The target is a Stress-response A/B barrel domain-containing protein from Eubacteriales.

Target sequence: MQHCILVKWTPDAGDKDALAKEAEAIFAQAVADGVATALTIRRNVINRPNRYDLLIELTMAPDMLPAYDASEPHHRWKETFGARIQQKAIFDYE

Starting nanobody, numbered sequentially along the chain: DVQLVESGGGLVQPGGSLRLSCAASESIIRRYMLAWYRQGPGEQRELVAVISRKGYIDYADSVKGRFTISRDNAKNMVYLLMSNLRPEDTAVYYCNRVRNEPWGQGTQVTVSS

A model of the two together, with the target as the first chain:
Amino acid sequence: MQHCILVKWTPDAGDKDALAKEAEAIFAQAVADGVATALTIRRNVINRPNRYDLLIELTMAPDMLPAYDASEPHHRWKETFGARIQQKAIFDYE
Amino acid sequence: DVQLVESGGGLVQPGGSLRLSCAASESIIRRYMLAWYRQGPGEQRELVAVISRKGYIDYADSVKGRFTISRDNAKNMVYLLMSNLRPEDTAVYYCNRVRNEPWGQGTQVTVSS
Repeated sequence: MQHCILVKWTPDAGDKDALAKEAEAIFAQAVADGVATALTIRRNVINRPNRYDLLIELTMAPDMLPAYDASEPHHRWKETFGARIQQKAIFDYE
Repeated sequence: DVQLVESGGGLVQPGGSLRLSCAASESIIRRYMLAWYRQGPGEQRELVAVISRKGYIDYADSVKGRFTISRDNAKNMVYLLMSNLRPEDTAVYYCNRVRNEPWGQGTQVTVSS
């Protein structure tokens, strides 16, 4: 399963390249902890109103969602960036 | 492979309580997220409860509010306190890292009137 997190930053969140690198560093720990088997980070390249800024994609088994929810990178993600996220969407696919 | 050893299973009546124990090496306890899994008759193994190295916890929906995972780092133990047990909780219970590792023998829990 691919667990996809789409993120739109608040206007004052900071440099989007730096934010993407910080997100990558946090979610890399989910792979290192064995919660996920792969991580992909993608930046939005089309600057139009109905776009998100960042796509985070974690490869994991569906029954690993409780382990992901309890994971240190998930908690660090929420604590570090929660106030800087304007919009978030989750999309899970095979 | 470092083994994790489950114990504390038994026969219990519906509504009863039971505490399972998982003995692990110091290196396992300090380095990995640990989890309890269970496998009922004819069923696939399912995640029941998980605890991170820093103590973050989550549960499968079927056991929320009834089961409590905990750890004792001084004793190298992880516990599963099961309360308000139901016949559908009947399974072999396993302790493991969240990665796909070799499984131990497990401990049988039978909830029967």

All structures and binding outcomes described here are computed predictions, not measurements.

Problem: Determine whether the V50A+Y59R variant is predicted to retain, exceed, or fall short of the binding of the starting nanobody.

Solution: It exceeds it and becomes the template, the design on which further mutations are made. In the binder's CDR2, Ala50 rests against target Ala67 as valine did, while Arg59, like the tyrosine before it, only grazes target Pro66. Binder Asp58 gains contact with target Asp69. A smaller residue 50 may let the target helix sit closer, but neither mutation can be credited alone.

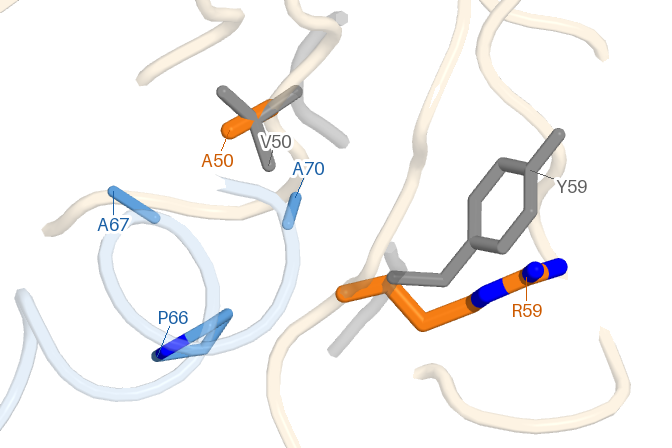
V50A+Y59R, with old side chains in gray, new ones in orange, and target Pro66, Ala67 and Ala70 in blue. These views use one predicted model apiece and draw its polar contacts as dashes; the text follows the consensus of the predictions, so the two can differ.

Problem: Label the A50Y+I57V variant as gain, loss, or neutral with respect to predicted binding.

Solution: A large loss. In the template, binder Ala50 meets target Ala67 and binder Ile57 skims target Ala70; the variant cannot be placed reliably. Tyrosine may be too bulky to fit against the helix, though its effect is not separated from that of I57V.

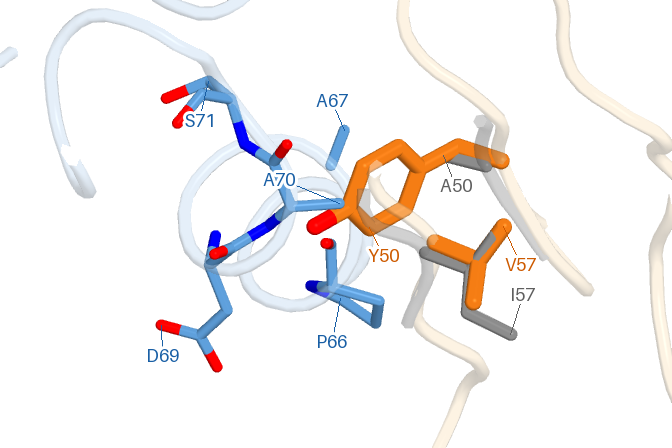
A50Y+I57V laid onto the template's pose, near target Ala67 and Ala70.

Problem: Is Y56V expected to compromise recognition of the target?

Solution: Yes, severely. Tyr56 in CDR2 lies against target Ala70, Glu72 and His75, and with valine no dependable complex emerges. A short, branched side chain probably cannot span the surface that the ring covers.

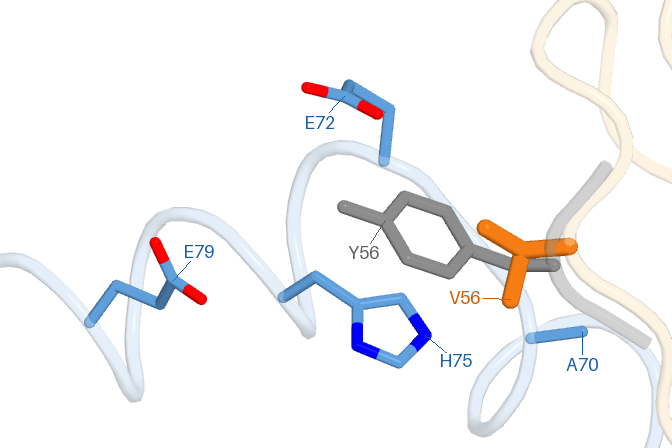
Y56V beside target Ala70, Glu72 and His75.

Problem: Determine whether the S52N variant retains, exceeds, or falls short of the template's modelled binding.

Solution: It falls far short. Ser52 in CDR2 sits against target Glu72, whereas the asparagine variant has no trustworthy binding mode. Both side chains are polar, so the likelier difficulty is asparagine's extra size.

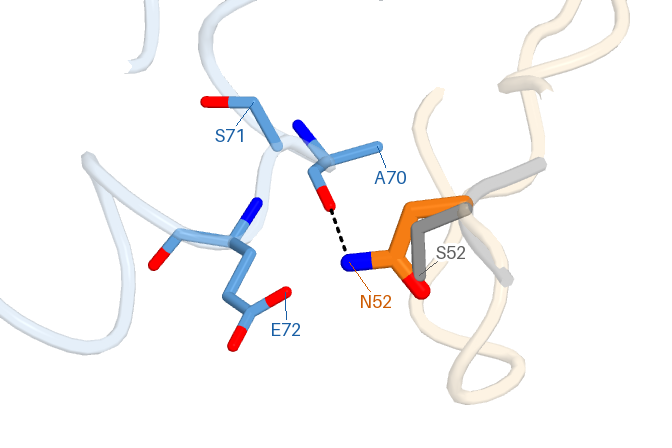
S52N with target Ala70, Ser71 and Glu72.

Problem: Label the M33Y variant as gain, loss, or neutral with respect to computed binding.

Solution: A gain, and M33Y joins the template. Met33 in CDR1 touches target Ala67, Ala70 and Ser71. Tyrosine keeps Ser71 and trades the alanines for target Asp33, Val35 and Glu72, hydrogen bonding to Asp33 and to the Glu72 backbone. Binder Ser52 also gains a hydrogen bond to target Glu72. A ring tipped with a hydroxyl appears to suit this partly nonpolar, partly acidic patch better than methionine does.

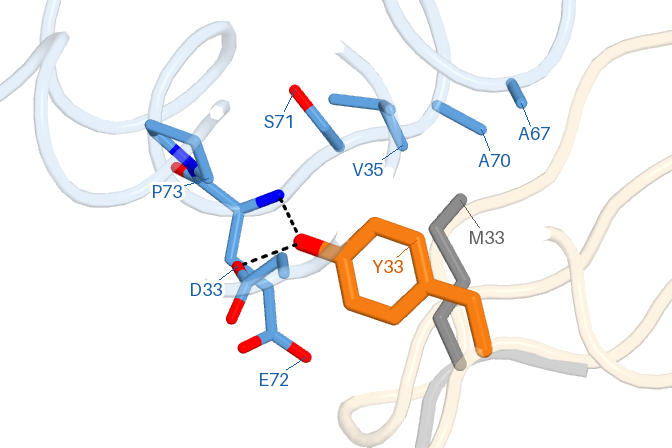
M33Y among target Asp33, Val35, Ser71 and Glu72.

Problem: Does Y56S compromise predicted recognition of the target?

Solution: Yes, badly. Serine removes the binder ring that covers target Ala70, Glu72 and His75, and the nanobody's placement becomes uncertain. A hydroxyl on a short side chain seems to be no substitute for tyrosine.

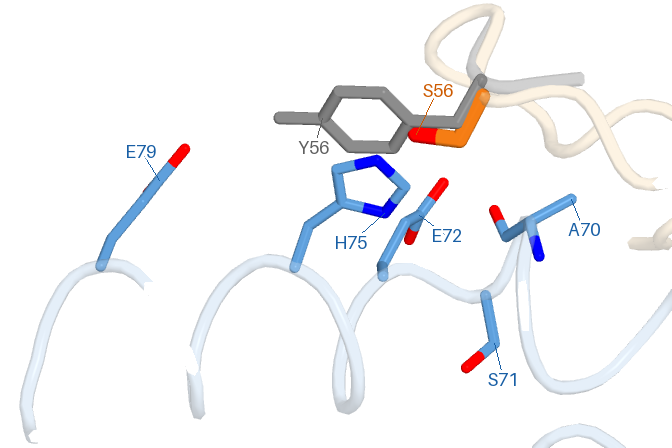
Y56S superimposed on the template's pose, near target Ala70, Glu72 and His75.

Problem: Determine whether the R53H variant is expected to retain, exceed, or fall short of the template's binding.

Solution: It falls short by a wide margin. Arg53 in CDR2 forms salt bridges with target Asp33 and Glu72, and also lies against Glu72 and hydrogen bonds to it through its own backbone. The variant yields no reliable complex. Histidine is shorter and mostly uncharged at neutral pH, so it probably cannot bridge these acids.

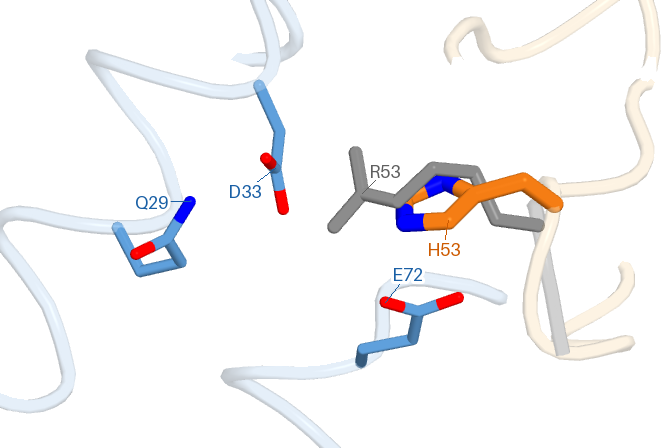
R53H laid onto the template's pose, with target Gln29, Asp33 and Glu72.

Problem: Label the Y56N variant as gain, loss, or neutral for modelled binding.

Solution: A large loss. Binder Tyr56 spreads over target Ala70, Glu72 and His75, while asparagine leaves the docking unresolved. Its small amide can hydrogen bond but presumably offers too little surface.

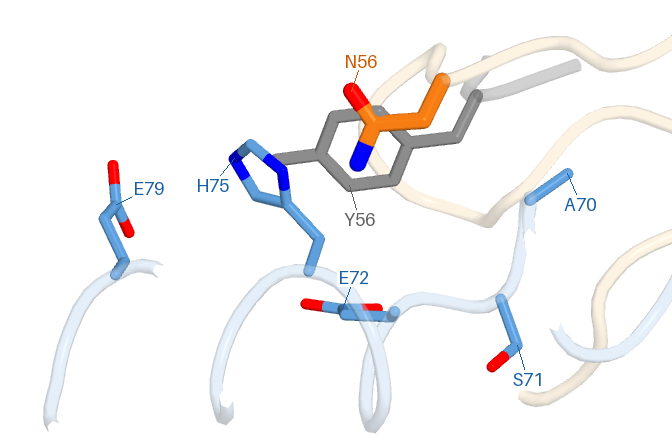
Y56N near target Ala70, Glu72 and His75.

Problem: Is Y33G predicted to compromise recognition of the target?

Solution: Yes, severely. Glycine deletes the binder side chain that hydrogen bonds to target Asp33 and the Glu72 backbone and leans on target Val35 and Ser71. No convincing arrangement remains. The mutation likely leaves a gap and may also loosen CDR1.

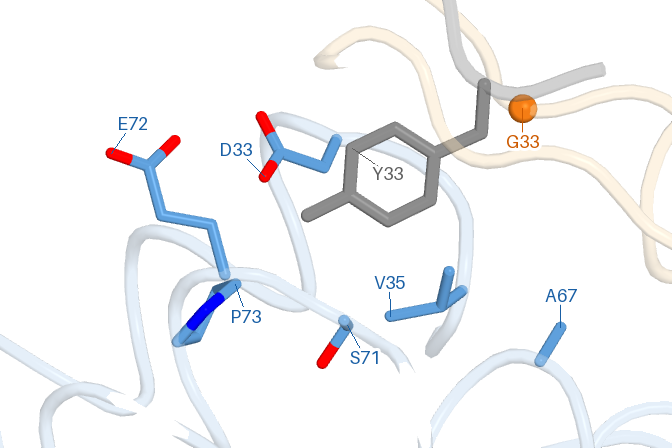
Y33G with target Asp33, Val35, Ser71 and Glu72.

Problem: Determine whether the Y56R variant retains, exceeds, or falls short of the template's computed binding.

Solution: It falls far short. The binder gives up its tyrosine contacts with target Ala70, Glu72 and His75, and its position becomes doubtful. Arginine is long and complements the nearby acids in charge, so the result suggests that the ring's shape matters more here than reach or charge.

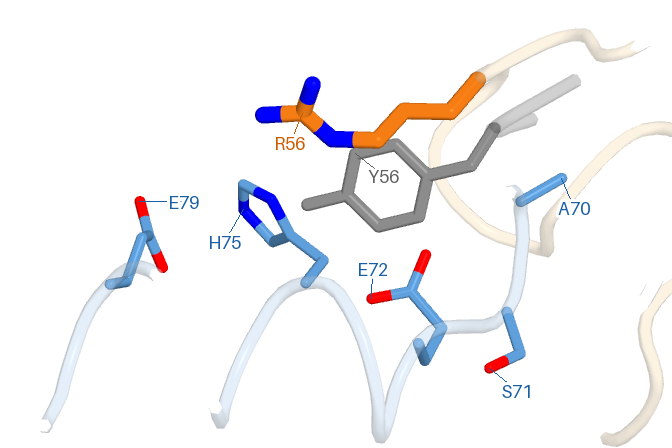
Y56R beside target Glu72, His75 and Glu79.

Problem: Label the I57T variant as gain, loss, or neutral with respect to predicted binding.

Solution: A gain, and I57T is carried forward. Residue 57 of CDR2 only brushes target Ala70, before and after. Elsewhere, binder Arg99 gains contact with target Thr37, and binder Leu47 loses contact with target Met64. These shifts do not clearly explain the improvement; a smaller, more polar residue may simply suit the edge of the interface.

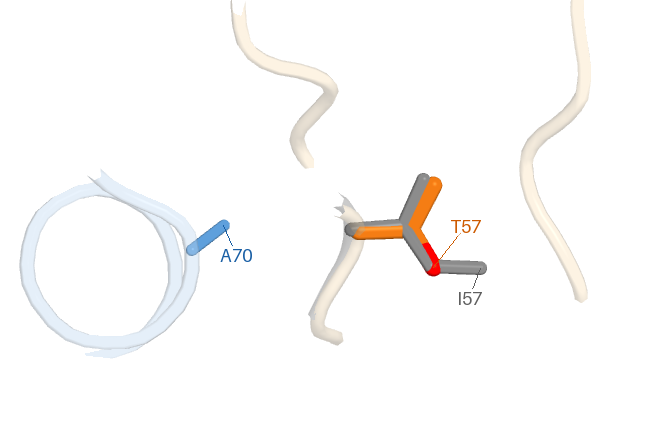
I57T next to target Ala70.

Problem: Does K54T+R99N compromise modelled recognition of the target?

Solution: Yes, recognition is compromised. In CDR2, Thr54 keeps lysine's packing and backbone hydrogen bond with target Glu72 and adds another hydrogen bond to it. That glutamate also gains a hydrogen bond and packing from binder Tyr33 but loses packing from binder Ser52. In CDR3, Arg99 lies along target Gly34 and Thr37 and bonds to the Ala36 backbone, whereas Asn99 hardly reaches Gly34. Lost reach, or lost positive charge near an acidic surface, could be responsible, but neither mutation is tested alone.

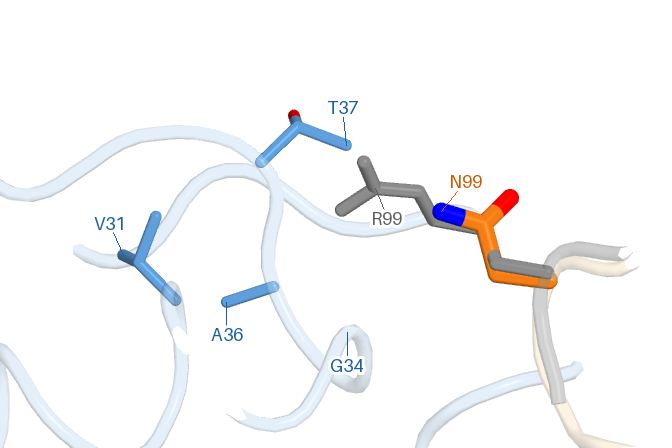
R99N with target Gly34, Ala36 and Thr37.

Problem: Determine whether the R99K variant is predicted to retain, exceed, or fall short of the template's binding.

Solution: It roughly retains it, and the template keeps Arg99. Binder Lys99 makes only glancing contact with target Gly34, Thr37 and Met64, and lacks arginine's hydrogen bond to the target Ala36 backbone. That bond therefore seems dispensable, at least while a long, positive side chain remains.

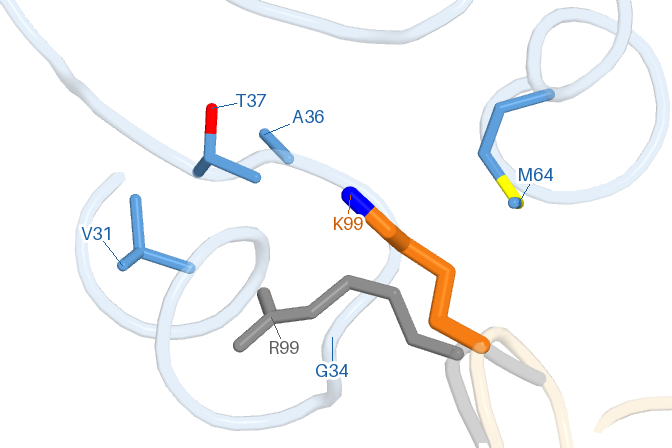
R99K near target Gly34, Ala36, Thr37 and Met64.

Problem: Label the K54P+T57Q variant as gain, loss, or neutral for expected binding.

Solution: A large loss. Binder Pro54 still touches target Glu72, but proline has no amide hydrogen, and lysine's backbone hydrogen bond disappears. The same glutamate loses its backbone bond from binder Arg53 and its bond and packing with binder Ser52, which now bonds to the target Ala70 backbone. Binder Gln57, like threonine, only skims Ala70. Disruption around Glu72 points toward proline, although T57Q may contribute.

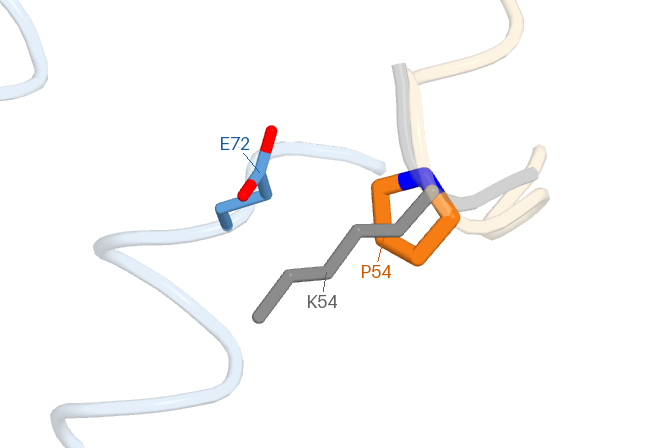
K54P beside target Glu72.

Problem: Is Y33E+T57R expected to compromise recognition of the target?

Solution: Yes, greatly. Binder Glu33 touches only target Ala67, giving up tyrosine's hydrogen bonds and its contacts with target Asp33, Val35 and Ser71. Binder Arg57 stays peripheral. Binder Arg53 loses its salt bridge to target Asp33 and binder Asp58 leaves target Ala70, while binder Tyr56 gains a hydrogen bond to target Glu79. The acidic patch plausibly repels the new glutamate, but the two mutations' shares are unknown.

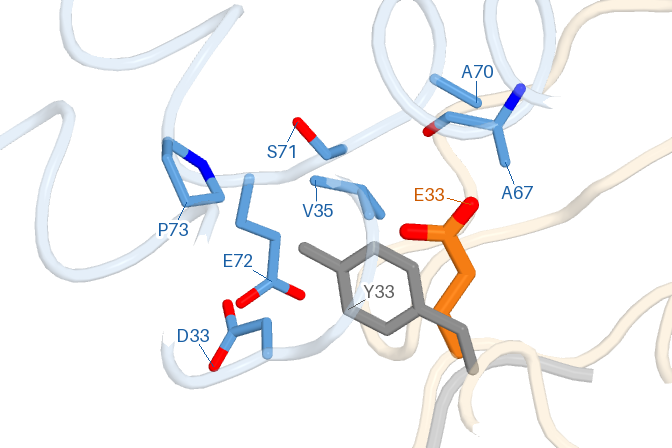
Y33E among target Asp33, Val35, Ala67 and Glu72.

Problem: Determine whether the S52L variant retains, exceeds, or falls short of the template's predicted binding.

Solution: It falls far short. Binder Ser52 nestles against target Glu72 and hydrogen bonds to it; with leucine, no credible complex is found. Leucine's side chain cannot make that bond and, like asparagine, is probably too large.

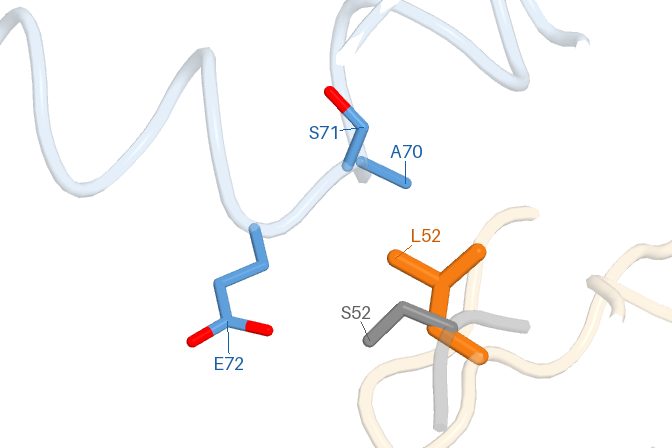
S52L with target Ala70, Ser71 and Glu72.

Problem: Label the S52R+Y56M variant as gain, loss, or neutral with respect to computed binding.

Solution: A large loss. The binder surrenders both the serine bonded to target Glu72 and the ring over target Ala70, Glu72 and His75, and its orientation is left uncertain. Arginine may crowd the site, and flexible methionine may imitate a ring poorly. Either would agree with earlier variants.

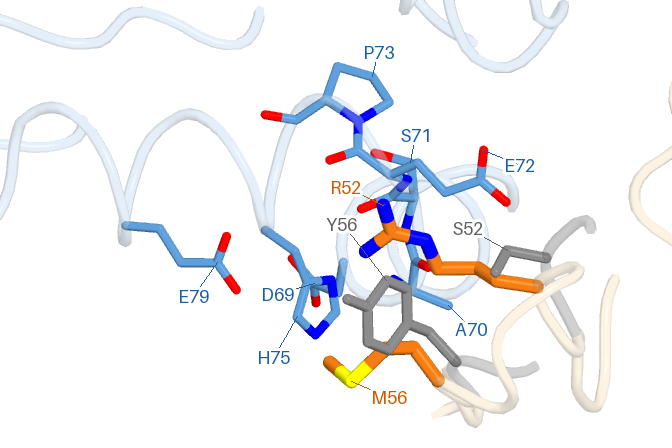
S52R+Y56M overlaid on the template's pose, near target Ala70, Glu72 and His75.

Problem: Does A50I compromise predicted recognition of the target?

Solution: Yes, severely. Binder Ile50 still meets target Ala67, but binder Leu47 loses packing with target Asp63, as does binder Arg99 with target Thr37. The added bulk may wedge the surfaces apart. This single mutation supports the preference for a small residue that the paired mutations at position 50 suggest.

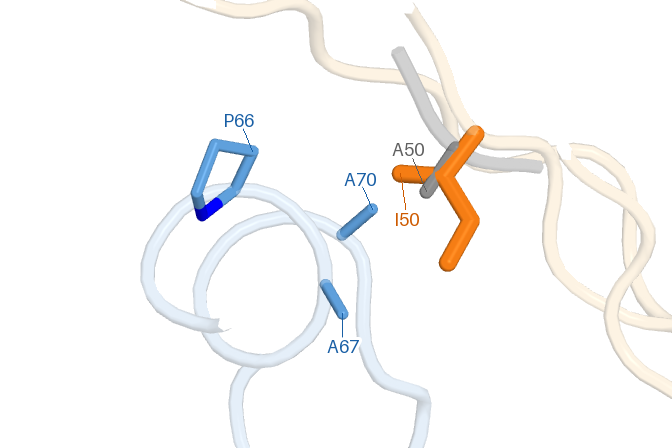
A50I facing target Pro66, Ala67 and Ala70.

Problem: Determine whether the T57L variant retains, exceeds, or falls short of the template's modelled binding.

Solution: It falls short. Binder Leu57 grazes target Ala70 just as threonine does, so the contacts offer no explanation. Since threonine also outperforms isoleucine, this position may disfavor larger nonpolar side chains.

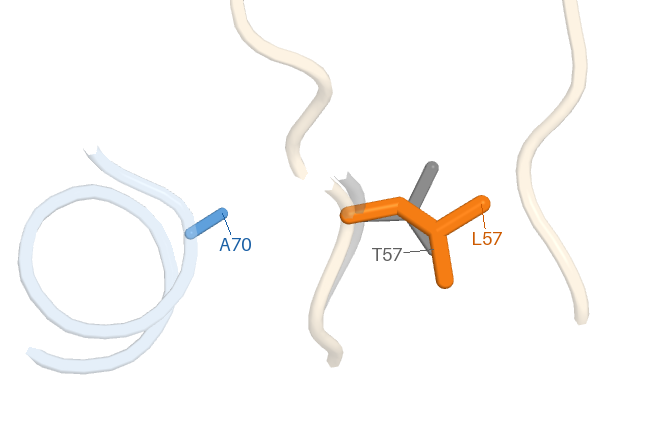
T57L next to target Ala70.

The best design overall carries M33Y+V50A+I57T+Y59R. It is predicted to bind far better than the starting nanobody, and its interface is modelled with confidence.

Final sequence: DVQLVESGGGLVQPGGSLRLSCAASESIIRRYYLAWYRQGPGEQRELVAAISRKGYTDRADSVKGRFTISRDNAKNMVYLLMSNLRPEDTAVYYCNRVRNEPWGQGTQVTVSS

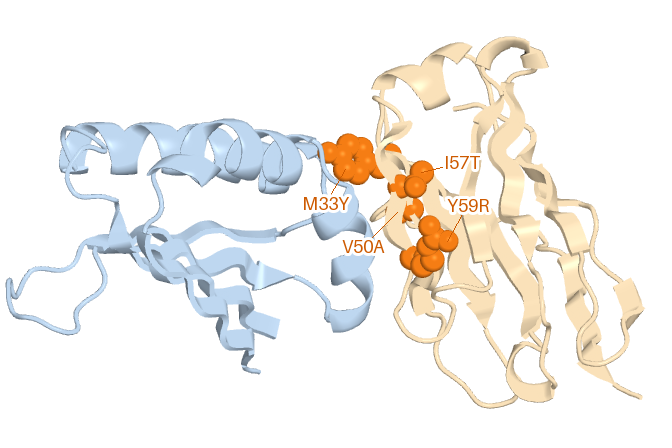
The final complex, with the target in pale blue, the binder in pale orange, and the M33Y+V50A+I57T+Y59R side chains as orange spheres.

The predictions favor a binder whose CDR1 and CDR2 gather around the target's acidic Asp33 and Glu72. On the binder, that means tyrosine at 33 for packing and hydrogen bonds, a small serine at 52, arginine at 53 for salt bridges, and a backbone amide at 54 that can bond to target Glu72. Binder position 56 favors tyrosine over every replacement tried, with its ring across target Ala70, Glu72 and His75.

Around this core, the predictions favor alanine at binder position 50, opposite target Ala67, and threonine at the peripheral position 57, while arginine and lysine serve about equally at 99. They argue against added bulk at 50 or 52, removal of the ring at 33 or 56, and histidine at 53. Less certainly, because the evidence comes from paired mutations, they also disfavor proline at 54, an acid at 33, and removal of the positive charges at 54 and 99 together.